A phenylalanine on an early helix of the target lies in the midst of the binding site, a largely hydrophobic surface edged with polar and charged side chains. The target is a tRNA methyltransferase from Vulcanibacillus modesticaldus, possibly a single domain of it, and the design is a 92-residue minibinder. All structures and binding outcomes here are predicted by computer, and none is measured.

Target sequence: MNSKLNPITRKFVNQRINTITPAELINLANQYHIPLSIEEAVNIIRILRKEKINIANKHQIMRLIKKIEKVVPPKTFKKIINLLKQF

Starting binder: SPETRALLRFFFHLSGPLPRDPRDRRRFLALLRAEAPTDPDARRLLRVIERLESPGNRIGPPERYRAARRALGMSDDELEAFLERLYERAFA

Computed backbone of the complex, before any changes:
Amino acid sequence: MNSKLNPITRKFVNQRINTITPAELINLANQYHIPLSIEEAVNIIRILRKEKINIANKHQIMRLIKKIEKVVPPKTFKKIINLLKQF
Amino acid sequence: SPETRALLRFFFHLSGPLPRDPRDRRRFLALLRAEAPTDPDARRLLRVIERLESPGNRIGPPERYRAARRALGMSDDELEAFLERLYERAFA
Repeated sequence: MNSKLNPITRKFVNQRINTITPAELINLANQYHIPLSIEEAVNIIRILRKEKINIANKHQIMRLIKKIEKVVPPKTFKKIINLLKQF
Repeated sequence: SPETRALLRFFFHLSGPLPRDPRDRRRFLALLRAEAPTDPDARRLLRVIERLESPGNRIGPPERYRAARRALGMSDDELEAFLERLYERAFA
């Protein structure tokens, strides 16, 4: 059971998530061996930009993950889910 | 939650240990300089940051995060907790 993210750090995390670019997403994903095409990264970012994201909102996050599943190949999505489970 | 922890980990790899905004960066560094005389971890982090920010150094934010982790001899969880406390103190 992890500690709740404090409000100050949450603010900075939210700012980053709401401004991340496709190039930054590709860079981050490559570090975890999840190569994304430019088109896949653009589609993911488009999903993330349709609303202001608050990482404390678990319902919002789960809904966004389901939308991301529809724009990446199944193998890529499995890698994303497996990465999230490691944390 | 596992999702929240993953996002925090991604945040530090995406941004490195320092805030992106120059004003926030200055506030964070001011805190580190104030803490360094009495906190060995703050002193080590400050020295790593000064090296990483020197002209000619071109490593990106994920490498900067990992360099900080290595310099402090911390796990990801320990470094994240340390950085969270510093952010809270710098920006509260």

Substitutions are always in the binder, and each variant is compared with the working design, the best one so far.

## Variant 1: P2S, E84L, F91L

Binder P2 grazes target L84 and F87, binder E84 hydrogen-bonds to target N6 and touches T9, and binder F91 rests on target I8 and F12. The modelled interface deteriorates sharply, leaving no reliable pose. Leucine cannot keep the side-chain hydrogen bond, which may contribute.

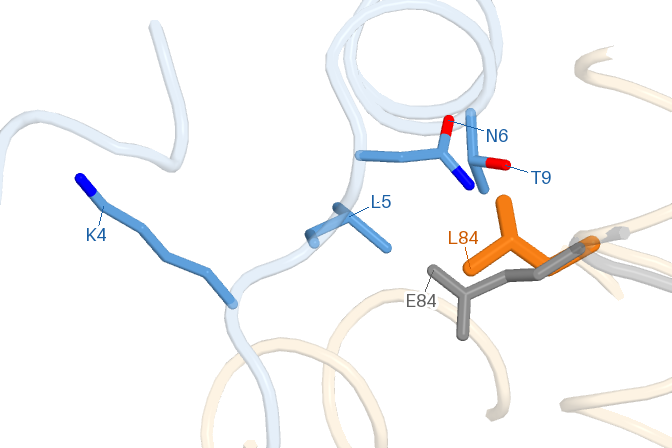
E84L near target K4, L5, N6 and T9, with the old side chain gray, the new one orange and target residues blue. These views use one predicted model apiece and draw its polar contacts as dashes; the text counts only contacts that most of the models share.

## Variant 2: L14F, E84K

Binder L14 lies against target R16, I20 and E24, while E84 bonds to target N6. Predicted binding is much weaker, with no dependable placement. Phenylalanine may crowd the leucine's niche, and lysine cannot accept a hydrogen bond as glutamate can.

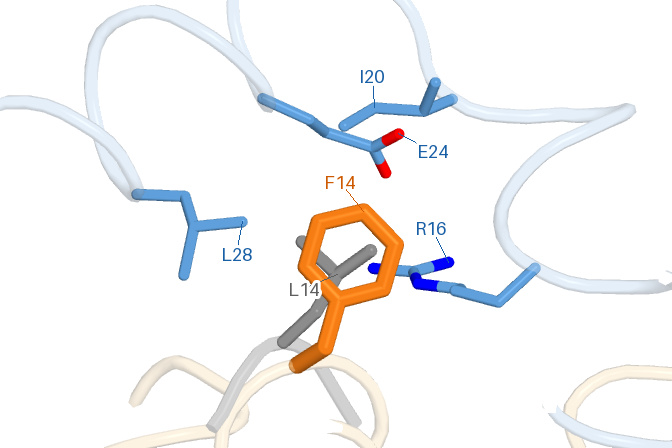
L14F beside target R16, I20, E24 and L28.

## Variant 3: F10K, P19L, E88R

Binder F10 contacts target L28, Y32, L83, L84 and F87. Binder P19 brushes target F12, and binder E88 skims target N6 and I8. By the score, this variant is far inferior, and its pose is uncertain. Putting a charge into so hydrophobic a patch is a plausible cause.

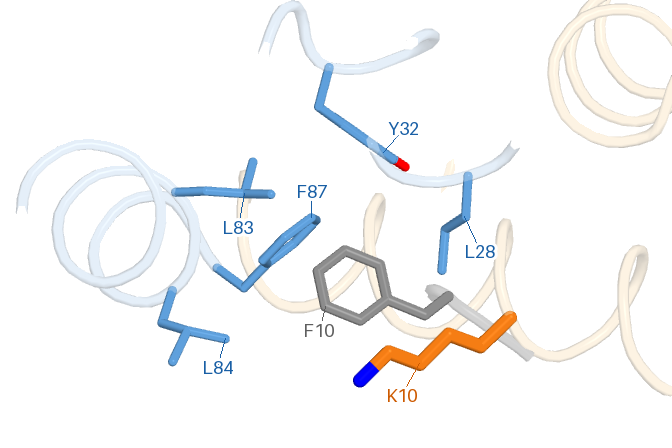
F10K among target L28, Y32, L83, L84 and F87.

## Variant 4: R9A, R20K, F91S

Binder R9 leans on target F87, and F91 covers target I8 and F12. Binder R20 forms a salt bridge with target E24 but also presses against the like-charged R16. The modelled interface deteriorates greatly and no clear pose emerges. Alanine and serine probably give up useful packing surface.

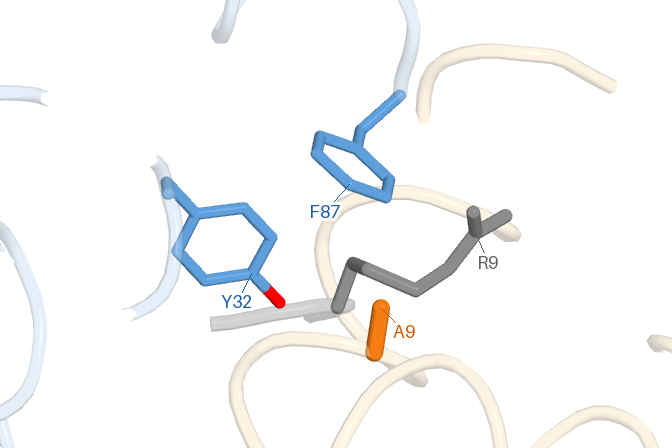
R9A near target Y32 and F87.

## Variant 5: F11H, E88R, F91L

Binder F11 nestles against target F12, V13 and R16, F91 meets target I8 and F12, and E88 is peripheral. Much weaker binding is predicted, without a settled pose. Both phenylalanines flanking target F12 are replaced, so its hydrophobic cover may suffer.

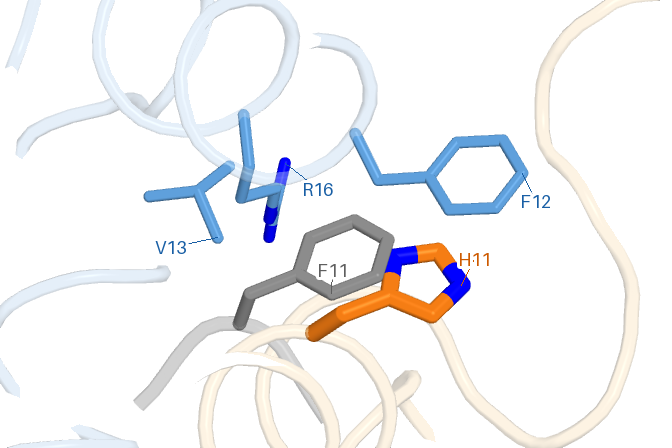
F11H beside target F12, V13 and R16.

## Variant 6: L7A, E84I

Binder L7 touches target I55, and E84 bonds to target N6. The variant is inferior by the score and cannot be placed reliably. Alanine may fall short of target I55, while isoleucine has no polar group to offer.

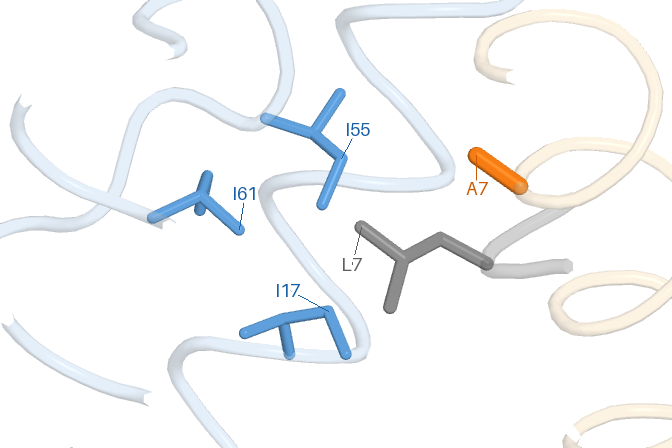
L7A near target I17, I55 and I61.

## Variant 7: R5T, E84Y, Y87R

Binder R5 lies along target F87, E84 meets target N6 and T9, and binder Y87 rests on target F12. Predicted binding is far weaker and the pose is unresolved. Losing the ring against target F12 could matter, as could tyrosine's bulk at position 84.

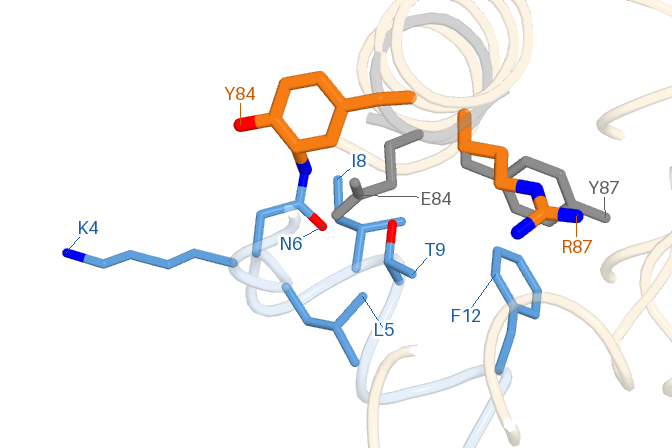
E84Y and Y87R beside target N6, I8, T9 and F12.

## Variant 8: L7N, E84R, A92F

Binder L7 meets target I55, E84 bonds to target N6, and the terminal A92 only skims target I8. The modelled interface deteriorates severely, with no trustworthy pose. Asparagine seems a poor partner for isoleucine, and arginine reverses the charge at position 84.

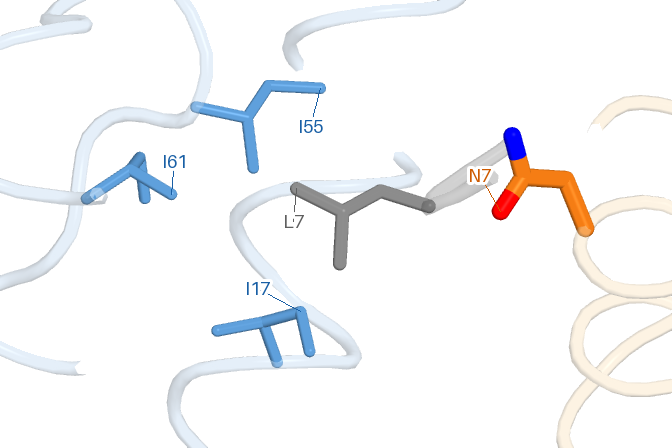
L7N near target I17, I55 and I61.

## Variant 9: S1P, F11G, L14I

Binder S1 grazes target K58, F11 contacts target F12, V13 and R16, and L14 contacts target R16, I20 and E24. Predicted binding is weaker, and placement is doubtful. Glycine removes the ring and tends to loosen helices, making it a likely contributor.

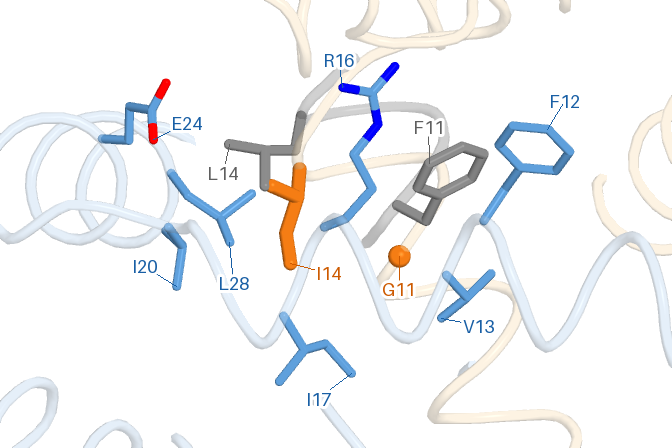
L14I and F11G near target F12, V13, R16, I20 and E24.

## Variant 10: L8R, F10Y, D24T

Binder L8 touches target L5, F10 fills the patch around target L28 and L83, and binder D24 abuts target F12. The score puts this variant far below the working design, with no firm pose. A new charge and a hydroxyl may both sit badly against nonpolar partners.

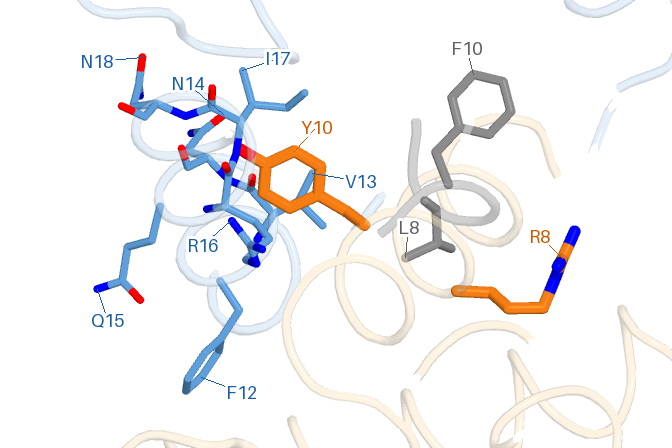
F10Y and L8R, with target F12, V13, R16 and I17.

## Variant 11: F10L, R20P, E84Q

Binder F10 spans target L28, Y32, L83, L84 and F87, R20 sits by target R16 and E24, and E84 bonds to target N6. The modelled interface improves, and this variant becomes the working design.

Binder L10 keeps only target L28, Y32 and L83, so a smaller hydrophobe appears sufficient. Binder P20 packs against target F12 and R16, giving up the salt bridge but also the like-charge pairing. Binder Q84 hydrogen-bonds to target T9 and the backbone of K4 and N6, bonds to N6 through its own backbone, and touches L5. Its amide both donates and accepts hydrogen bonds, which may suit this loop. Binder P19 also settles on target F12, and Y87 reaches target T9. No substitution can be credited separately.

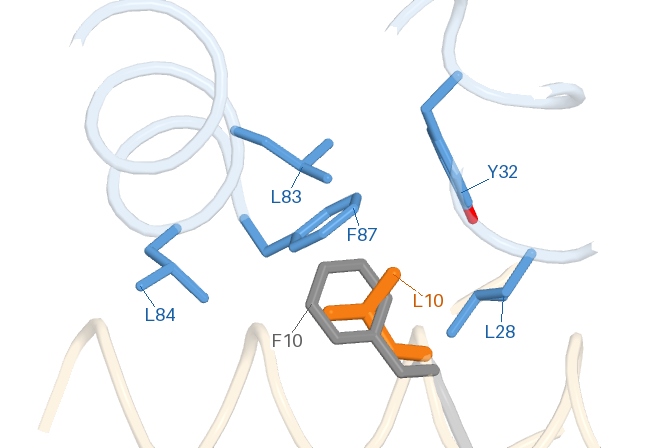
F10L among target L28, Y32, L83, L84 and F87.

## Variant 12: A6F, S15W, D77Y

Binder A6 sits against target L84 and F87, S15 hydrogen-bonds to target R16, and D77 has no steady contact. Predicted binding is much weaker.

Binder F6 adds target L83, W15 lies on target R16 and I20, and Y77 reaches target M1 and N2. Binder L14 trades target R16 for L28. The added contacts do not explain the decline, though the lost hydrogen bond or crowding might.

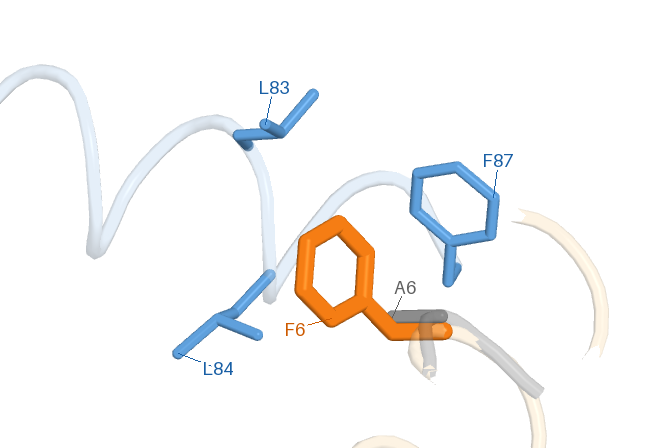
A6F beside target L83, L84 and F87.

## Variant 13: Q84L, Y87D

Binder Q84 hydrogen-bonds to target K4, N6 and T9, and Y87 covers target I8, T9 and F12. The modelled interface deteriorates steeply, and the pose becomes unreliable. Leucine forfeits the amide's bonds, while aspartate probably suits the nonpolar surface poorly.

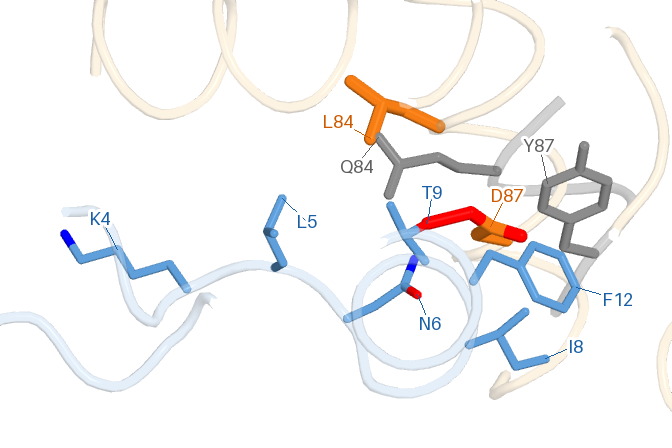
Q84L and Y87D near target K4, N6, I8, T9 and F12.

## Variant 14: F11N, H13Y, P62N

Binder F11 contacts target F12, V13 and R16, H13 hydrogen-bonds to target Y32, and P62 touches target Q31. The result is far inferior by the score, with no convincing pose. As with histidine and glycine, lost hydrophobic bulk at position 11 may be involved.

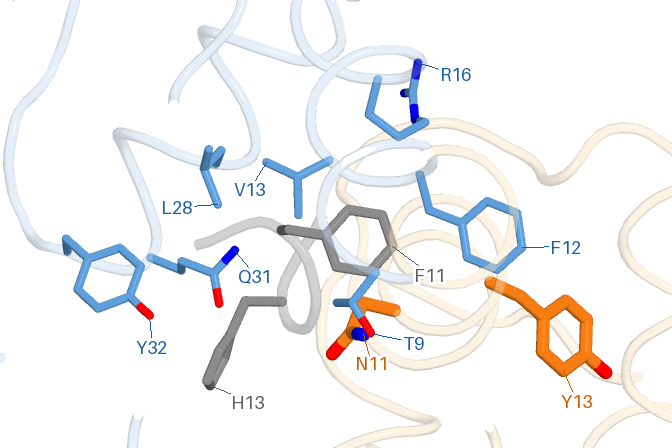
F11N and H13Y near target F12, V13, R16 and Y32.

## Variant 15: P19F, D24K

Binder P19 and D24 both lie against target F12. Binding is predicted to be far weaker, and no definite pose remains. The loop may need proline's rigidity, or lysine may be repelled by nearby target K11.

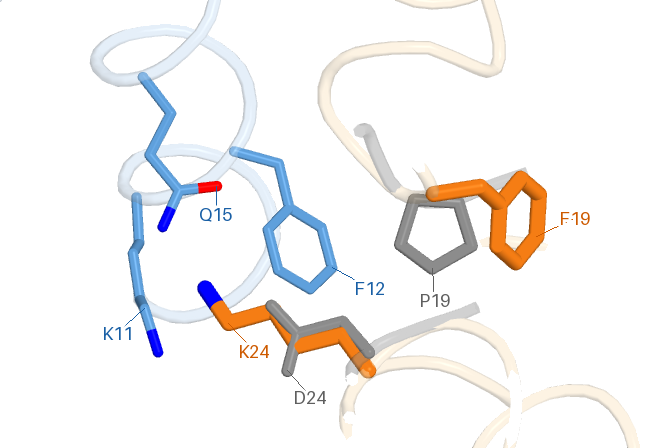
D24K and P19F beside target K11, F12 and Q15.

## Variant 16: E3W, L14I, P19D

Binder E3 brushes target M62 and L84, L14 meets target R16, I20 and E24, and P19 touches target F12. The modelled interface deteriorates markedly, leaving the pose in doubt. Positions 14 and 19 may both be sensitive to shape, although neither is tested alone.

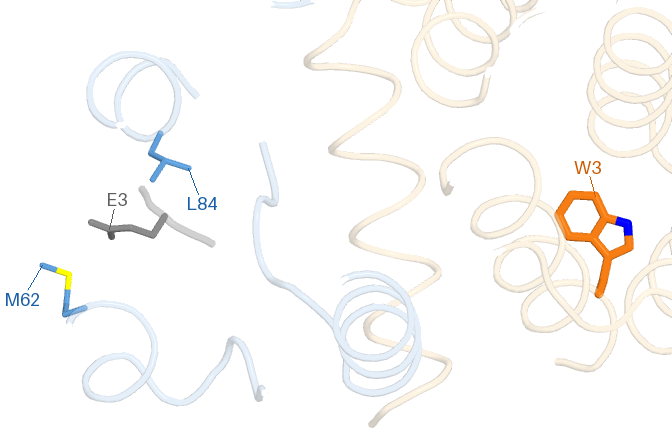
E3W near target M62 and L84.

## Variant 17: T4P, S54R

Binder T4, at the start of the first helix, rests on target L5, while S54 has no steady contact. By the score, the variant is far superior, and both substitutions are kept.

Binder P4 only grazes target S3 and L5, and R54 makes no lasting contact. Nearby, binder P2 now packs against target I61 and L84, and binder E3 forms a backbone-to-backbone hydrogen bond with target L84. Binder Q84 loses target L5, and Y87 loses target T9. Proline fits well in a helix's first turn and may position the N-terminus, but an indirect effect of S54R cannot be excluded.

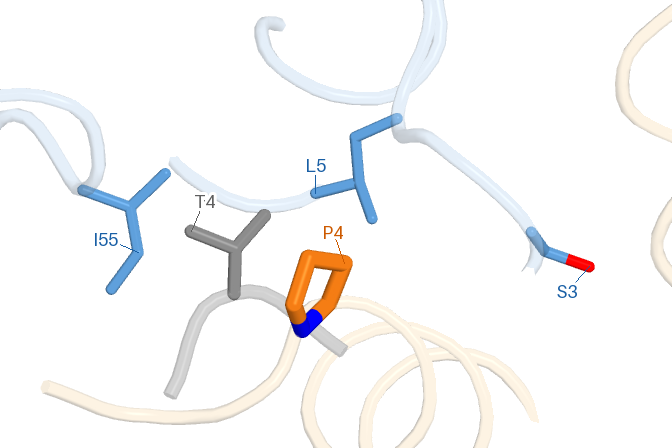
T4P near target S3, L5 and I55.

## What the predictions favor

Variant 17 is the best design overall, carrying T4P, F10L, R20P, S54R and E84Q. Its modelled interface is confident and far superior to the starting one.

Final binder: SPEPRALLRLFFHLSGPLPPDPRDRRRFLALLRAEAPTDPDARRLLRVIERLERPGNRIGPPERYRAARRALGMSDDELEAFLQRLYERAFA

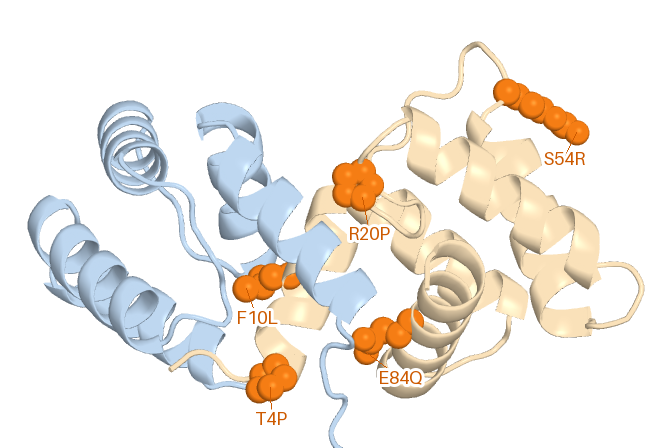
The final complex, with the target pale blue, the binder pale orange and side chains that differ from the start as orange spheres.

Because substitutions always come in groups, preferences at single positions are inferences. The predictions favor surrounding target F12 with rings: binder F11, Y87 and F91, with prolines at 19 and 20. They favor binder leucines at 7, 8, 10 and 14, facing target I55, L5, the L28/Y32/L83 patch and I20, respectively. Binder A6 stays small beside target F87, which binder R5 and R9 flank.

For polar contacts, they favor binder Q84 against target K4, N6 and T9, and binder S15 against target R16. Proline at binder position 4 accompanies an N-terminus that bonds to the backbone of target L84.

The predictions disfavor charged or polar replacements at the hydrophobic positions, nonpolar, aromatic or basic residues at binder 84, and large aromatics added merely to gain contact.